User: The target is the HigA family addiction module antidote protein from an unclassified Methylobacterium.

Target sequence: MSGDPLLSGLAPMHPGEWLREMILPAIGLAKAEIARRLGVSRQTLYDLIAERQPVTPAMALRLGKLFGNEAEFWLDLQQAYDLRLLEAQMAEELAGIVTLKAA

Starting minibinder: SSVLEFLNALMEIQLILQELGPYAKNREEFRALVERFIDEALDEFSRGVSPEEREEMREMAEKLKERLMERWRPP

In silico complex, binder last:
Amino acid sequence: MSGDPLLSGLAPMHPGEWLREMILPAIGLAKAEIARRLGVSRQTLYDLIAERQPVTPAMALRLGKLFGNEAEFWLDLQQAYDLRLLEAQMAEELAGIVTLKAA
Amino acid sequence: SSVLEFLNALMEIQLILQELGPYAKNREEFRALVERFIDEALDEFSRGVSPEEREEMREMAEKLKERLMERWRPP
Repeated sequence: MSGDPLLSGLAPMHPGEWLREMILPAIGLAKAEIARRLGVSRQTLYDLIAERQPVTPAMALRLGKLFGNEAEFWLDLQQAYDLRLLEAQMAEELAGIVTLKAA
Repeated sequence: SSVLEFLNALMEIQLILQELGPYAKNREEFRALVERFIDEALDEFSRGVSPEEREEMREMAEKLKERLMERWRPP
């Protein structure tokens, strides 16, 4: 059951979704082992995979080290996700803010 | 590993396509972008790998393409 699209363009992917759908199936390690290697609790990993908590800068560093990529890529995914969600949630508030006129 | 390196490249491509997606005017244009970036990465990373690794990379590429096309909405 696909979610309702809120905005045009490409809906951002939560970093937990990337982990759950792309990385975990490819590496074949149990979630408990991945949590151990990351140095975090199993619950912390489960919450991230379920998209119940964000990737923090500390977690981005752990993920980048473990998977061999830049921590910034994980933070960029999280930022894009957060902005898309907040733009939808804050639509009326943002509509009330008038852009300053360049002079 | 080769497979992990390819996954990391696909993650970068996902981020690039999030930036470029609003510039596509329709689904066909967006598909062309997706296929261009992902197939170029597949060609690059699958050189010299085993047939089994190449097929695994191809399956990852197709999975990501499918997910991106499902998530794109027209302007």

Advisor: All structures and outcomes here, including any statement about binding, come from computation rather than experiment.

User: With the starting binder as the template, what does L4Y+N8Q+R67Y do?

Advisor: Binder L4 rests on target F67, N8 hydrogen-bonds to target N69 and the backbone of F67 and G68, and R67 forms a salt bridge with target E17. The mutant scores far below the template. Y4 keeps its partner, but Q8 loses those hydrogen bonds and Y67 offers E17 only a neutral hydrogen bond. Either polar loss could contribute.

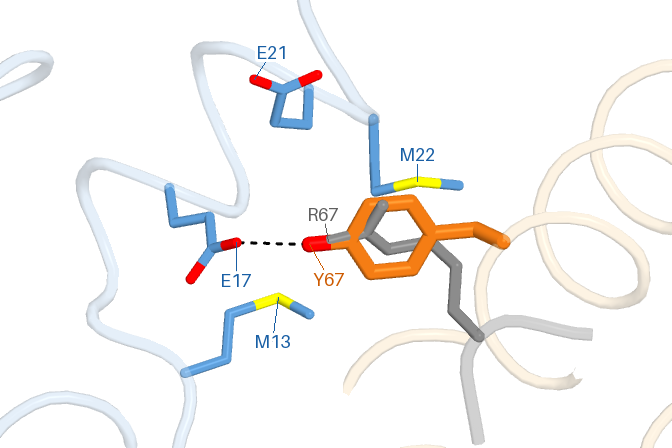
R67Y beside target M13, E17 and E21, with the old side chain gray, the new one orange and target residues blue. Each close-up shows one of several predicted models, with close polar atoms joined by dashes; some don't hold up in repeat predictions, and the text doesn't count them.

User: And L4K+F30Y+R73S?

Advisor: Binder L4 touches target F67, F30 touches target L10, and R73 pairs backbone to backbone with target G9. This combination is predicted to be harmful. All three contacts survive, though binder Q18 and L68 lose touch with target L10. Thinner packing there may matter, but no single substitution can be blamed.

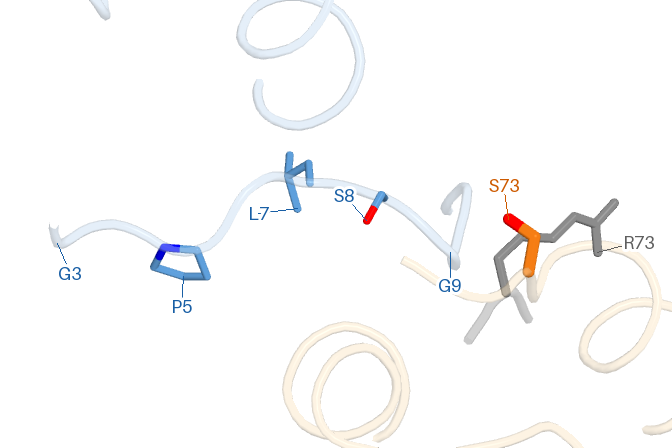
R73S near target L7, S8 and G9.

User: What about M11L alone?

Advisor: Binder M11, in the first helix, sits among target W18, F73, W74 and L77. The mutant scores above the template and takes its place. L11 keeps all but W74, and binder K63 gains a salt bridge to target E21. Leucine is less flexible than methionine, so it may fill this hydrophobic patch at a lower entropic cost.

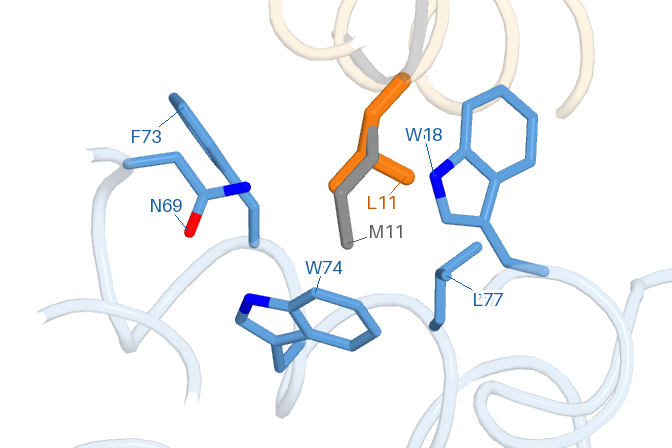
M11L among target W18, F73, W74 and L77.

User: How does L4I fare on that new template?

Advisor: Binder L4 leans against target F67. The substitution is predicted to be harmless, with no gain, so leucine stays. I4 contacts target I27 instead, apparently trading one hydrophobic partner for a comparable one.

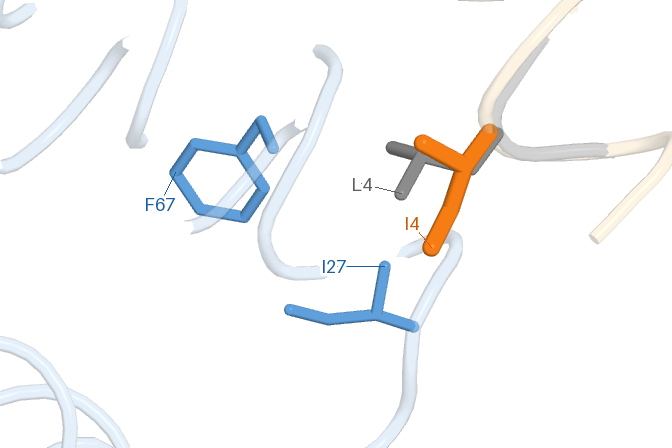
L4I with target I27 and F67.

User: What happens with W72Y?

Advisor: Binder W72, in the C-terminal tail, lies against target G9 and L10. The mutant scores about level with the template and is not kept. Y72 retains only G9, while binder R71 picks up target M13. A smaller aromatic ring seems sufficient here.

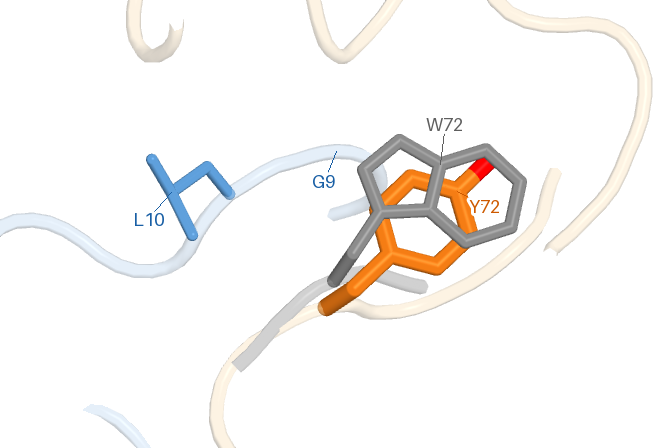
W72Y next to target G9 and L10.

User: And L15W?

Advisor: Binder L15 meets target F73, D76 and L77 along one helix. Tryptophan is predicted to be very harmful, even though it keeps all three and reaches target A80. The contacts don't explain this; the bulky double ring may simply fit poorly.

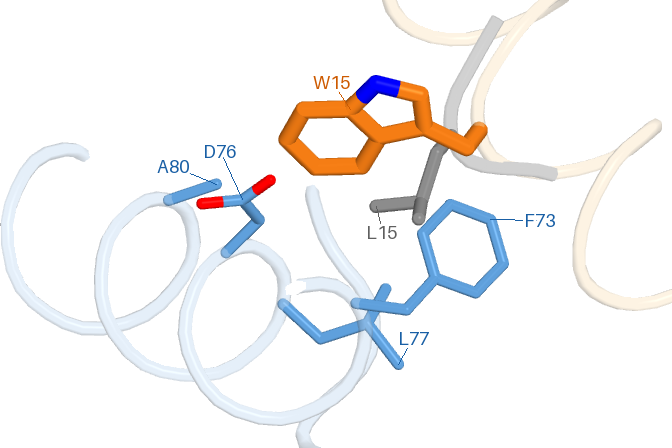
L15W against target F73, D76, L77 and A80.

User: What does K63H+R67E+W72R do?

Advisor: In the binder's third helix, K63 and R67 form salt bridges with target E21 and E17, respectively, while W72 covers target G9 and L10. This mutant falls far below the template. Both bridges vanish, E67 puts a negative charge near E17, and R72 shifts to target L6. Losing charge complementarity with the acidic helix is a likely cause, though it is not tested in isolation.

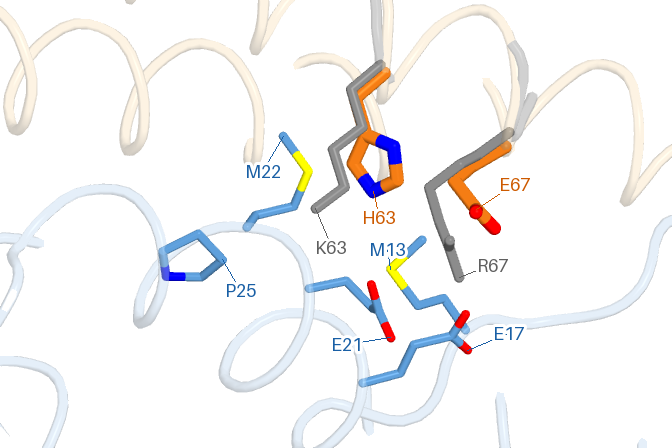
K63H and R67E facing target E17, E21 and M22.

User: How about L10N+L11K+L64A?

Advisor: All three binder leucines touch target W18, and L11 also meets target F73 and L77. The set is predicted to be very harmful. The mutant cannot be placed reliably on the target, so its contacts are unknown. Putting polar, charged and small side chains around W18 plausibly dismantles the hydrophobic center of the interface.

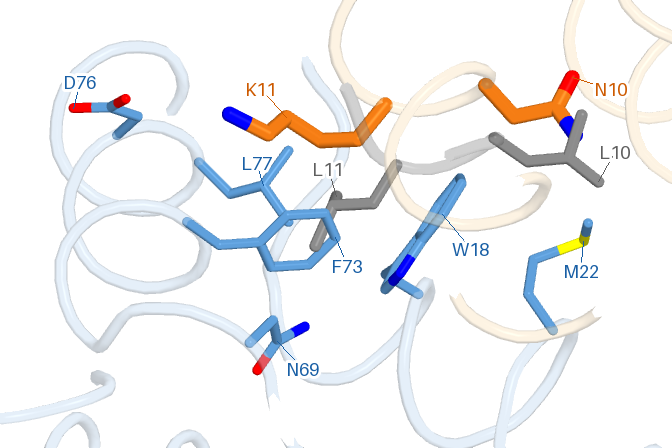
L11K and L10N with target W18, F73 and L77.

User: And L11M+P22Q+P74I?

Advisor: Binder L11 occupies the patch around target W18, P22 touches target G9, and P74 grazes target S8. The mutant scores below the template. M11 regains target W74, Q22 moves to target R84, and I74 meets target G9, while binder L15 loses target F73. The drop agrees with the earlier preference for leucine at 11, but removing the rigid prolines may also contribute.

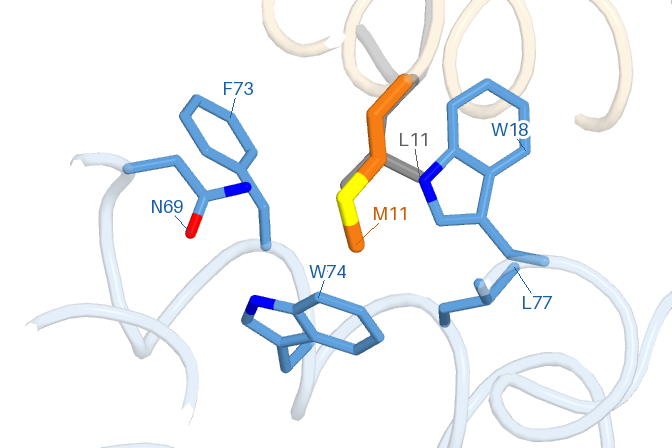
L11M surrounded by target W18, F73, W74 and L77.

User: What about G21A+R67K+R73K?

Advisor: Binder G21 only brushes target G9, and R67 bridges to target E17. Binder R73 touches target L7 and S8 and shares a backbone hydrogen bond with G9. Together the substitutions are predicted to be helpful, and all three enter the template. A21 now nestles against target G9 and L10, K67 keeps the bridge and adds target M13, and K73 retains just the backbone bond. Alanine may fill a small gap and steady its helix, but the credit cannot be divided.

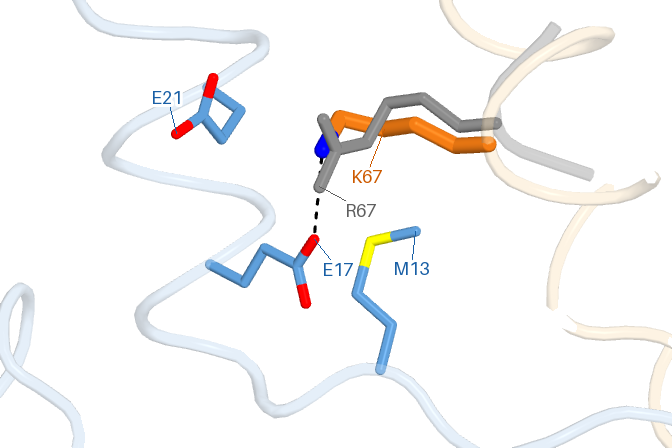
R67K alongside target M13, E17 and E21.

User: Does V3I change anything?

Advisor: Binder V3 makes only glancing contact with target A26. The mutant scores about the same as the template, which keeps valine. I3 comes no more into play, suggesting that this position is peripheral.

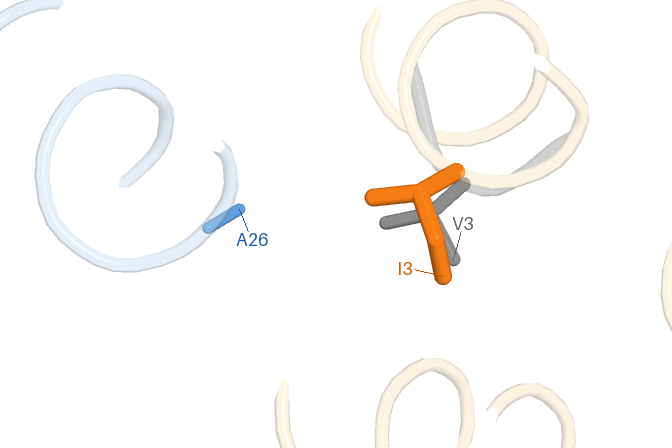
V3I near target A26.

User: And L64F?

Advisor: Binder L64 presses on target W18 from the third helix. Phenylalanine is predicted to be harmless, but brings no advantage and is not adopted. It keeps W18 and adds target M22, while binder K63 loses its packing against target E21. There seems to be room for either hydrophobic side chain.

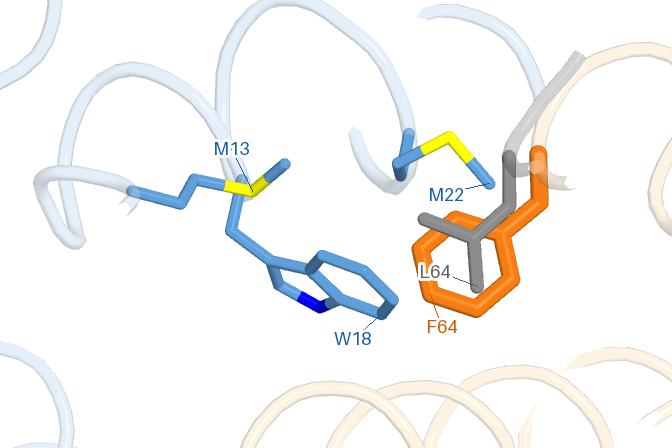
L64F beside target W18 and M22.

User: What comes of L7Y+R71W+P75L?

Advisor: Binder L7 contacts target M22 and I23, and P75 skims target S8. Binder R71 bonds to the backbone of target A11, touches target M13 and forms a salt bridge with target E17. The result is far below the template. Y7 trades M22 for target W18 and F67, L75 settles on S8, and W71 keeps the backbone bond but offers E17 only a hydrogen bond. Binder K63 also loses its bridge to target E21. The added bulk may not make up for the lost ion pairs.

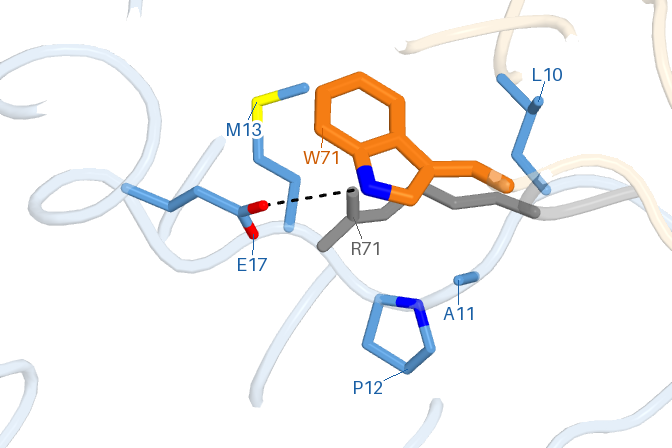
R71W with target A11, M13 and E17.

User: How does Q14M+K63H+L68K do?

Advisor: Binder Q14 lightly touches target L10, M13, W18 and L77. Binder K63 bonds to both the side chain and backbone of target E21, and L68 rests on target L10. The prediction is that this set is harmful. M14 packs more closely against M13, W18 and L77, but H63 loses the bonds to E21, and K68 brings a charge near the hydrophobic L10. Those costs may outweigh the extra packing.

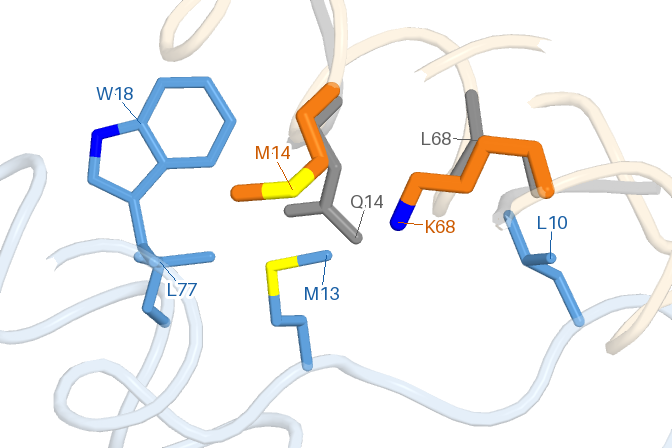
Q14M and L68K around target L10, M13, W18 and L77.

User: What about N8I by itself?

Advisor: Binder N8 hydrogen-bonds to target N69 and the backbone of target F67 and G68. Isoleucine scores below the template. It touches target W74, but its side chain cannot form hydrogen bonds. Since glutamine also lost these bonds, the short amide of asparagine probably has the reach this turn of the target needs.

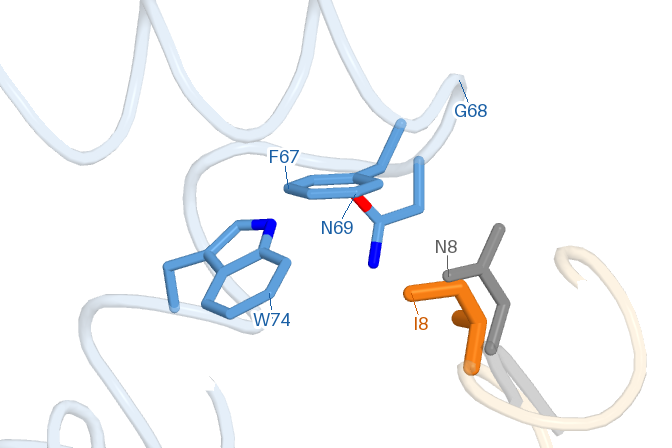
N8I at target F67, G68, N69 and W74.

User: And L4V+L11D+L64V?

Advisor: Binder L4 touches target F67, L11 sits against target W18, F73 and L77, and L64 also meets W18. This trio is predicted to be very harmful. V4 hardly reaches F67, while V64 keeps W18. D11 hydrogen-bonds to target W18 and N69 but loses L77. Burying a carboxylate in a hydrophobic patch is probably costly, although the smaller valines may share the blame.

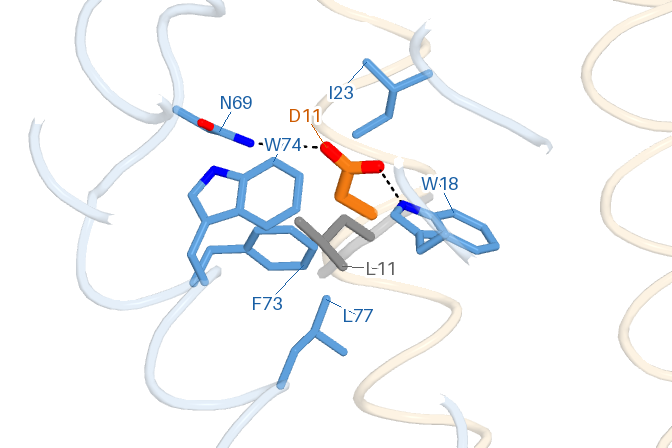
L11D amid target W18, N69, F73 and L77.

User: What does L15F do?

Advisor: Binder L15 lies across target F73, D76 and L77. The mutant scores on a par with the template, so leucine remains. F15 keeps the same partners. Given the tryptophan result, this site seems to accommodate a single ring but not a double one.

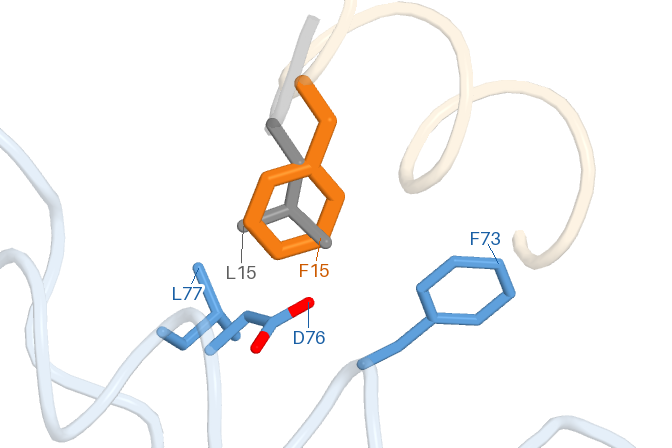
L15F against target F73, D76 and L77.

User: How about L15W+Q18V+R71L?

Advisor: Binder L15 contacts target F73, D76 and L77, Q18 touches target L10, and R71 engages target A11, M13 and E17. The mutant lands far below the template. W15 swaps F73 for target A80, V18 keeps L10, and L71 loses both the backbone bond and the salt bridge. L15W alone is already predicted to be very harmful, so the cost of the other substitutions is uncertain.

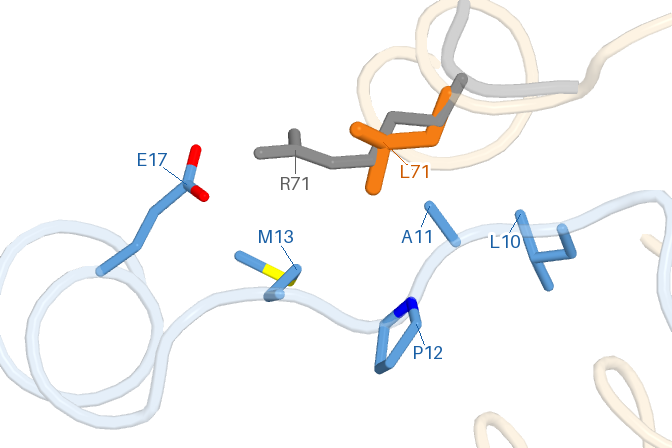
R71L near target A11, M13 and E17.

User: Which design is best overall?

Advisor: The template carrying M11L+G21A+R67K+R73K scores far above the starting binder and has a confidently predicted interface.

Its sequence is: SSVLEFLNALLEIQLILQELAPYAKNREEFRALVERFIDEALDEFSRGVSPEEREEMREMAEKLKEKLMERWKPP

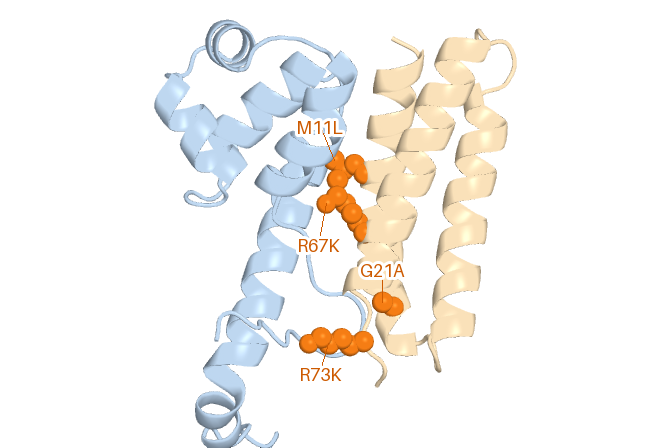
The whole final complex, with the target pale blue, the binder pale orange and the side chains that differ from the start as orange spheres.

User: What does this target want from a binder?

Advisor: The predictions favor a hydrophobic center against target W18, F73 and L77, supplied by binder positions 10, 11, 15 and 64. Leucine is preferred to methionine at 11, and leucine or phenylalanine serves at 15 and 64. Beside this center, they favor asparagine at binder position 8, bonding to the target's F67 to N69 turn.

They also favor positive side chains at binder positions 63, 67 and 71, facing target E17 and E21, though that evidence comes from combined substitutions. The target loop from G9 to A11 is held by backbone hydrogen bonds from binder 71 and 73 and by packing from A21, F30 and L68. Binder positions 3, 4 and 72 tolerate conservative substitutions.

The predictions argue against tryptophan at binder position 15 and against giving up the hydrogen bonds at 8. Less directly, they discourage charge at 11 and neutral or acidic replacements opposite the target's glutamates.